Side-chain requirements of a minibinder for a Prevotella protein

The surface covered by this binder combines an exposed strand edge with the face of a neighbouring helix, where nonpolar side chains lie among glutamines and a lysine. It belongs to a large polyvalent protein associated domain-containing protein from Prevotella. The 93-residue minibinder meets it with its first strand, its helix and its C-terminal loop.

Target sequence: MKTFDFHYSVREVDGKEFELIECTTWPRLNVQVLHTTPERFEADLKEVKSRSLCGYSLQDKSFILKHAGGEGNGELTQANIDEIYDGMQAIMQAAVKWWILNRKKLTASEKE

Starting binder: MRLVAEIIFIDYNGRIIDIFIYEDPNSYIYREIDGEEVKLRRYVIKITLKDGDEERVLRTVAVYAKTDTDVARAALRILGRLEGLDIDDPVLN

Computed backbone of the complex, before any changes:
């Protein structure tokens, strides 16, 4: 049985905020949340470069979740790279589900 | 019916899974949940796959759900079962 644990954080780099979903279980892949609009969704999706990504659009809320780096210890090898890429789909699907269900709670501290 | 949500996965190999969620505004049922009557709306989930030159519809299914978020969760659960990912593994809610 395989489960994933996620942690949401907002980090500031050069005065800009970056929203991250960190998978704290193996393979510990990080996911970045990018905000978009229904009007920009297709264009923004084409401009994102990532090893794996998900676009999610609901009428008035649209997000792009992208792989934003992997296991920080450099554990990727040629021998296991295909296995890691196959695992990316499972993690991205789980992260998207987790984000959709939890985003309002996780972002409730944001100032509007 | 109208499109109310879309979920797209694009992987390293250019494989595209596209999930379309449509709402049928003229179809609904009422069901008692926890002693309260809840209105459930009808949604249609269409899941497609493009892999190289191959493009096909993997599943079209109708569901009744309370909110668009519930439908998106159901769509992701259906996709997981179709691909055999974590069949017995609970997906985070």
């Amino acid at each position: 049985m395989k489960t994933f644990d996620f942690h949401y954080s907002v980090r500031e780099v050069d005065g800009k905020e970056f929203e991250l979903i960190e998978c704290t279980t193996w393979p510990r892949l990080n996911v970045q949340v990018l905000h978009t609009t229904p009007e920009r969704f297709e264009a923004d999706l084409k401009e994102v470069k990532s090893r794996s990504l998900c676009g999610y659009s609901l009428q008035d809320k649209s997000f792009i979740l992208k792989h934003a780096g992997g296991e920080g210890n450099g554990e990727l090898t040629q021998a296991n790279i295909d296995e890691i890429y196959d695992g990316m789909q499972a993690i991205m699907q789980a992260a998207v589900k987790w984000w959709i269900l939890n985003r309002k709670k996780l972002t409730a501290s944001e100032k509007e | 019916m109208r499109l109310v949500a879309e979920i797209i996965f694009i992987d390293y190999n250019g494989r595209i899974i596209d999930i379309f969620i449509y709402e049928d505004p003229n179809s609904y049922i009422y069901r008692e949940i926890d002693g309260e009557e809840v209105k459930l709306r009808r949604y249609v989930i269409k899941i497609t796959l493009k892999d190289g030159d191959e493009e096909r519809v993997l599943r079209t299914v109708a569901v009744y759900a309370k909110t668009d978020t519930d439908v998106a969760r159901a769509a992701l659960r259906i996709l997981g079962r179709l691909e055999g990912l974590d069949i017995d593994d609970p997906v985070l809610n």

Binding has not been measured, and all structures and outcomes described here are computed. Each variant is made from, and compared with, the best design so far, called the incumbent.

Upon F9T, the complex is predicted to form less readily. Phe9, in the binder's first strand, rests against target Cys54, Gln93 and Val96, and with threonine the binder cannot be placed reliably. A small polar side chain probably cannot bridge the target's strand and helix as the ring does. The edit is dropped.

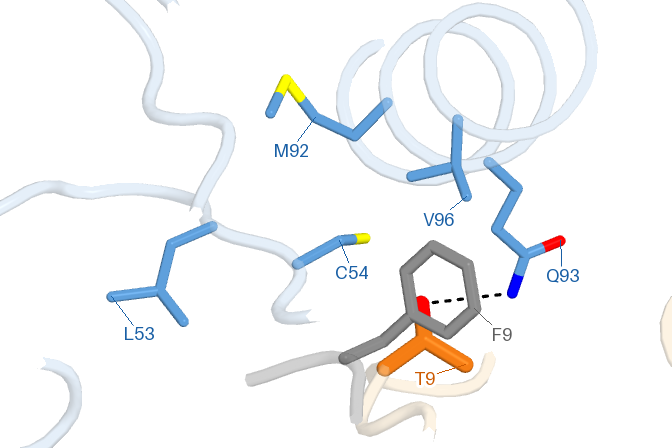
F9T, with the old side chain in gray, the new in orange, and target residues including Cys54, Gln93 and Val96 in blue. Only one of the repeated predictions is pictured each time, with dashes for its possible hydrogen bonds; only those that persist from model to model count as bonds in the text.

The I7V/V91A variant is expected to associate less readily than the incumbent. Binder Ile7 lies against target Tyr56, whereas binder Val91 has no steady partner. Shortening Ile7 is therefore the likelier cause, although the variant's uncertain placement leaves this open. Neither edit is kept.

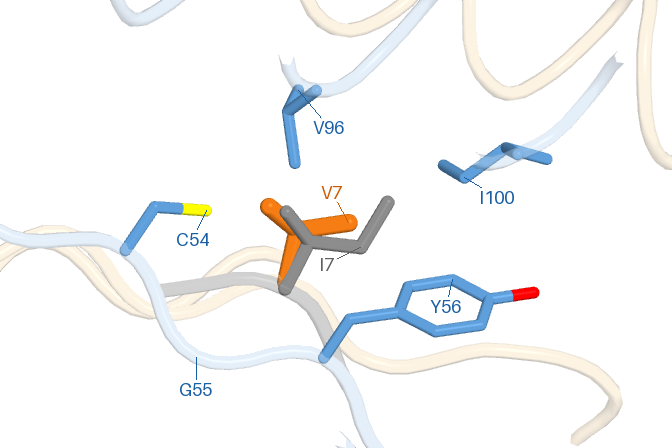
I7V beside target Tyr56, Val96 and Ile100.

Should R15Q/D89F be made, predicted recognition of the target continues essentially unaltered. The binder loses the hydrogen bond from Arg15 to target Gln89, while its new Phe89 meets target Phe6, Lys97, Trp98 and Leu101, where aspartate only grazed target Thr3. Gain and loss may cancel, and the incumbent stands.

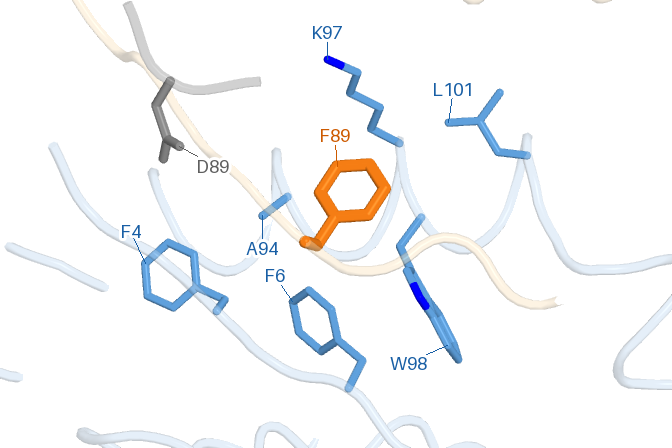
D89F near target Phe6, Lys97, Trp98 and Leu101, with the old binder laid onto the new pose.

The computed affinity of Y12E/D68I sinks below the incumbent's. Binder Tyr12 lies against target Arg51 and Tyr85, and binder Asp68 against target Leu58. Losing the aromatic ring is a plausible cost, but the variant has no dependable structure and either edit could be responsible. Both are discarded.

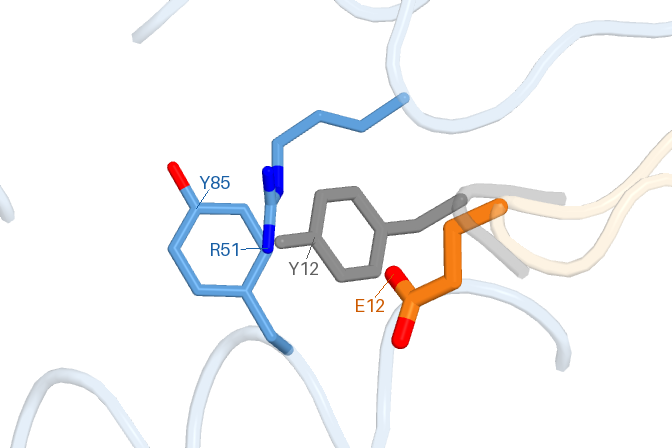
Y12E beside target Arg51 and Tyr85.

With I8R/I10L, the modelled complex forms less readily. Binder Ile8 and Ile10 pair through their backbones with target Gly55 and Leu53, and their side chains touch target Phe41 and Leu53. The variant adopts no clear position, perhaps because removing two β-branched residues weakens this strand pairing. The incumbent is retained.

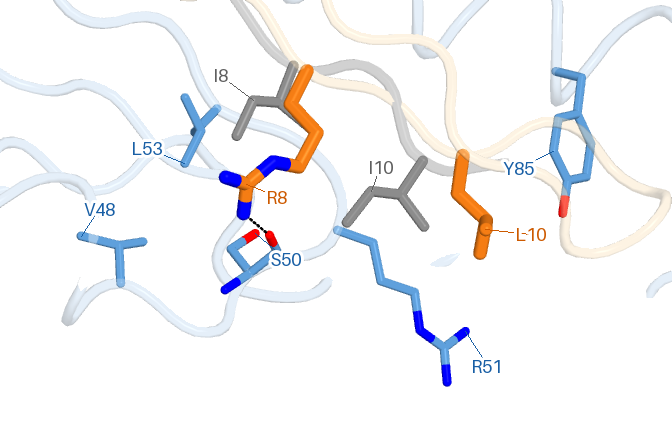
I8R/I10L near target Val48, Arg51 and Leu53, with the old binder laid onto the new pose.

The E83K variant is predicted to associate less readily. Glu83, on the binder's helix, hydrogen-bonds to target Gln89 and Gln93, and with lysine the docking becomes uncertain. Lysine cannot accept those bonds, and its positive charge may be unwelcome here. It is not adopted.

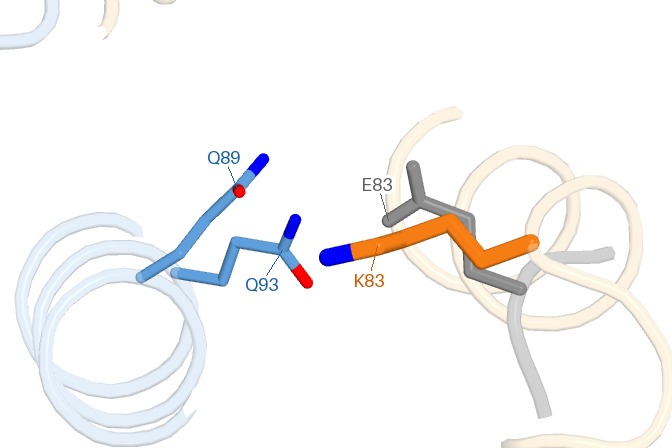
E83K beside target Gln89 and Gln93.

If I7L/L85F is introduced, recognition is expected to deteriorate. In the incumbent, Ile7 touches target Tyr56 and Leu85 touches target Ala90. Both replacements remain hydrophobic, which suggests a problem of shape or bulk, though no trustworthy structure shows where. Both are set aside.

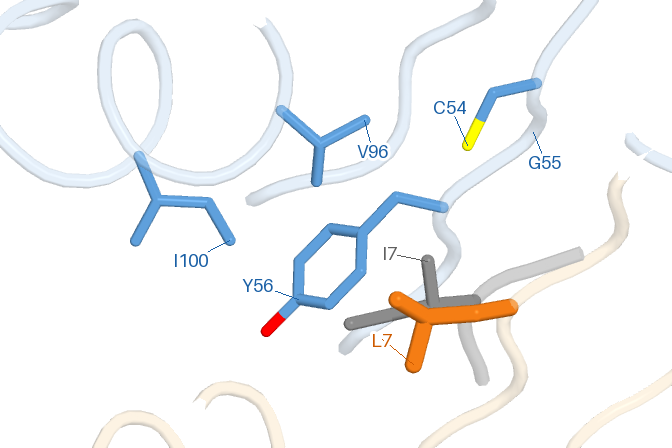
I7L beside target Tyr56, Val96 and Ile100.

The predicted affinity of I8K/L79Y stays about level with the incumbent's. Binder Lys8 keeps the backbone bond to target Gly55 and trades contact with target Phe41 for contact with Leu45 and a salt bridge to Glu42. Binder Tyr79 touches target Gln93 as leucine did, but binder Glu83 loses its bond to that glutamine. These exchanges appear to balance, and neither edit is carried forward.

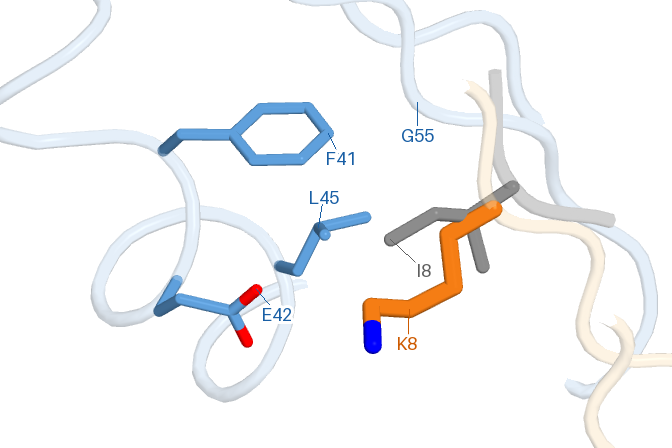
I8K among target Phe41, Glu42, Leu45 and Gly55.

Upon V4G/E6R, the complex is predicted to form more readily. Both positions keep their backbone bonds, to target Gln59 and Ser57 respectively, and binder Arg6 adds a salt bridge to target Glu42. Elsewhere, a close approach of like charges between binder Arg77 and target Lys97 disappears. Replacing an acid with a base near the target's glutamate is the likeliest benefit, although the glycine may contribute. This variant becomes the incumbent.

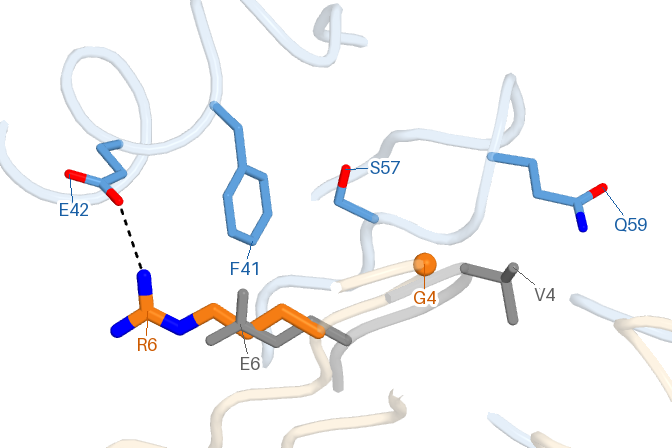
V4G/E6R with target Phe41, Glu42, Ser57 and Gln59.

The I10E/Y12H variant associates less readily in the prediction. Backbone pairing survives, but binder His12 lacks the tyrosine's packing against target Arg51 and its hydrogen bond to the backbone of target Tyr85. Binder Glu10 also sets a charge against the target's nonpolar Leu53. Either change could be costly, and neither is kept.

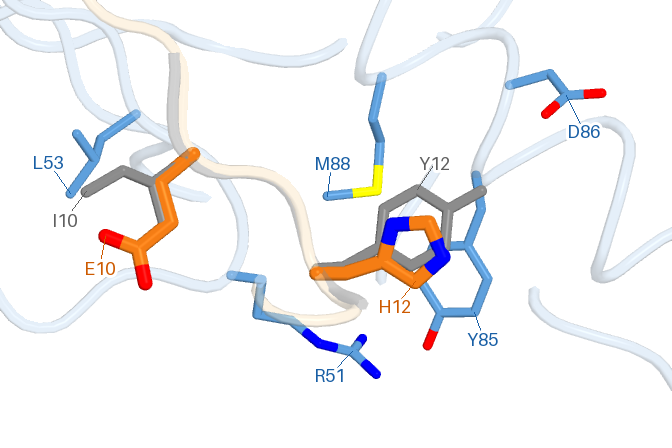
I10E/Y12H near target Arg51, Leu53 and Tyr85.

Should D89V be made, predicted recognition improves. Binder Asp89 has no stable contact, whereas valine settles among target Phe4, Ala94, Lys97 and Trp98. Alongside it, binder Asp88 gains a backbone bond to target Phe4, and binder Pro90 meets target Asp5. A compact hydrophobic side chain seems to anchor the loop in this largely nonpolar patch. The edit joins the incumbent.

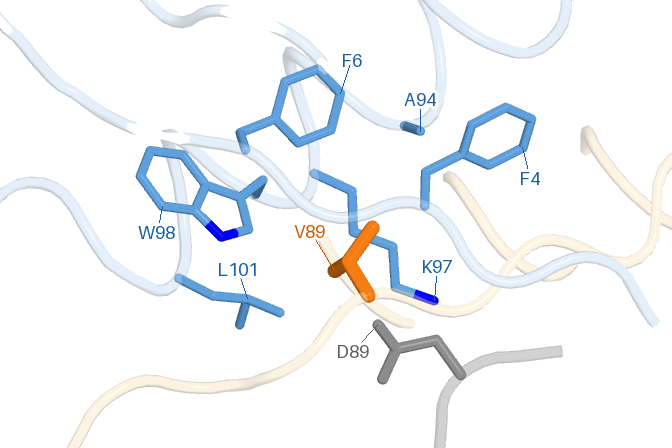
D89V among target Phe4, Ala94, Lys97 and Trp98, with the old binder laid onto the new pose.

The modelled affinity of L79N/D86L falls far below the incumbent's. Binder Asn79 scarcely reaches target Gln93, and binder Leu86 gives up the aspartate's contact with target Met1 and backbone bond to Lys2. Binder Ile87 also withdraws from target Phe4, Ala90 and Gln93. A wider loosening of the loop may explain the size of the loss, and the pair is rejected.

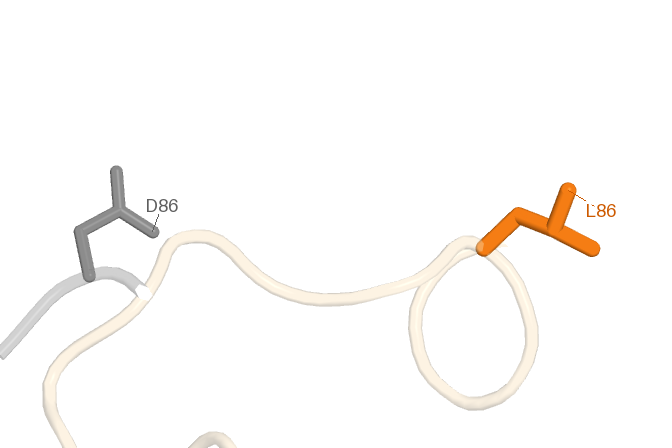
D86L, with the old binder laid onto the new pose and no target residue close enough to draw.

With L79R/P90R, the computed complex forms about as readily as before. Binder Arg79 hydrogen-bonds to target Gln93, and binder Arg90 forms a salt bridge with target Asp5. However, binder Asp86 and Asp88 lose their backbone bonds to target Lys2, which may offset the new polar contacts. The incumbent is unchanged.

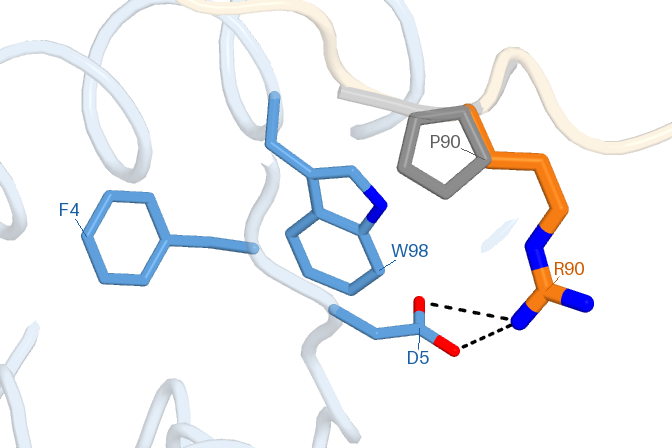
P90R near target Phe4, Asp5 and Trp98.

The L79M variant is expected to associate less readily. Methionine lies against target Gln93 just as leucine does, so the contacts do not explain the result. Leucine stays.

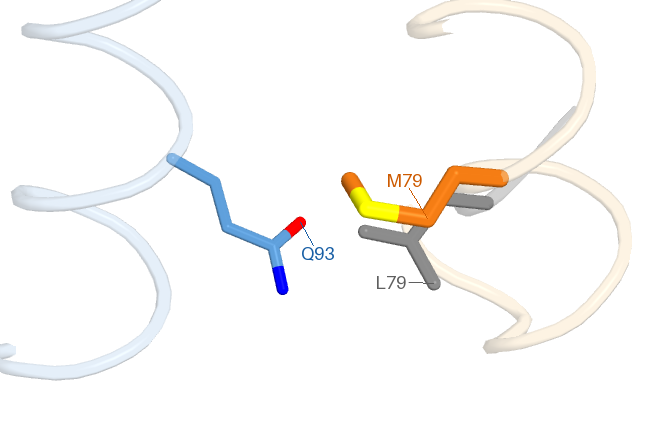
L79M beside target Gln93.

If E83M/I87V is introduced, recognition is predicted to improve. Binder Met83 lies against target Gln89 in place of the glutamate's hydrogen bond, and binder Val87 preserves the isoleucine's contacts with target Phe4, Ala90, Gln93 and Ala94. Binder Phe9 also gains contact with target Met92. The fit along the target helix may be closer, but neither edit can be credited alone. Both are carried forward.

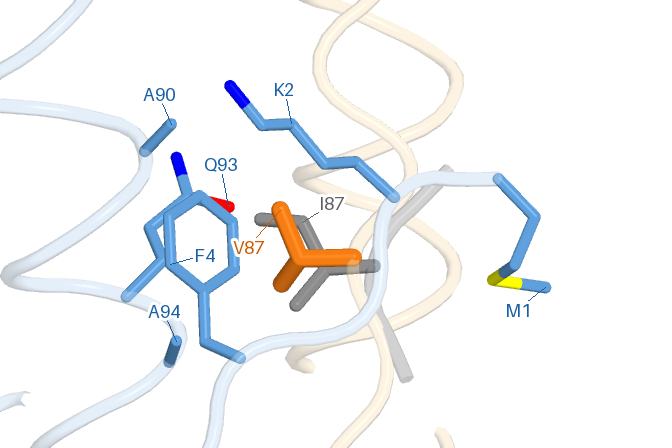
I87V among target Phe4, Ala90, Gln93 and Ala94.

The predicted affinity of R6M/D88N drops below the incumbent's. Binder Met6 keeps the backbone bond to target Ser57 but loses the salt bridge to Glu42, while binder Asn88 retains the backbone bonds to target Lys2 and Phe4. The missing charge pair is thus the more plausible cause, though it is not isolated. Neither edit is retained.

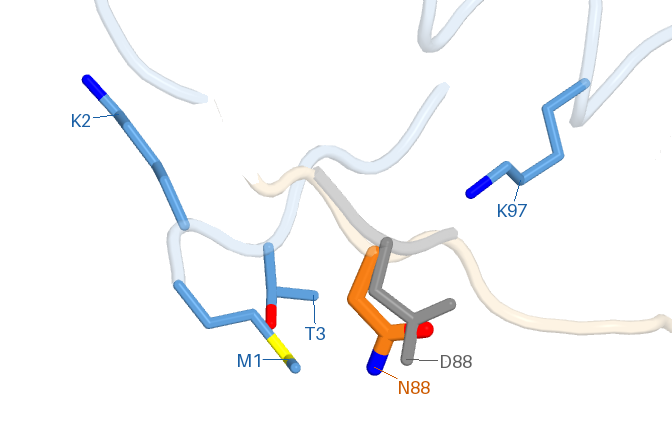
D88N near target Met1, Lys2, Thr3 and Lys97.

The best design overall carries V4G/E6R/E83M/I87V/D89V. It is predicted to bind far better than the starting binder, and its interface is modelled with confidence.

Final binder: MRLGARIIFIDYNGRIIDIFIYEDPNSYIYREIDGEEVKLRRYVIKITLKDGDEERVLRTVAVYAKTDTDVARAALRILGRLMGLDVDVPVLN

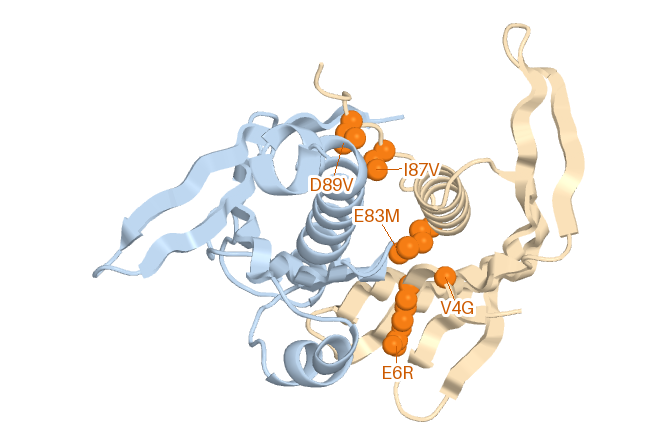
The whole final complex, with the target in pale blue, the binder in pale orange and side chains that differ from the start as orange spheres.

The predictions favor a binder that pairs its first strand with the target's strand edge and presents large hydrophobic side chains along it. Binder Phe9 has the most direct support, while the case for Ile7, Ile10 and Tyr12 rests on paired edits. A positive side chain at binder position 6, within reach of target Glu42, is favored both in the comparison that adds it and in the one that removes it.

Against the target helix, the preferred binder has leucine at position 79 and the combination of Met83 and Val87. Its loop holds the target's N-terminal segment through the backbones of Asp86 and Asp88, and places a compact hydrophobic residue, Val89, beside target Phe4 and Trp98. The predictions argue against a small polar residue at binder position 9, lysine at 83 and methionine at 79. They also suggest caution with apparently conservative hydrophobic swaps, and show no net reward for a new salt bridge that comes with a loss of the loop's backbone pairing.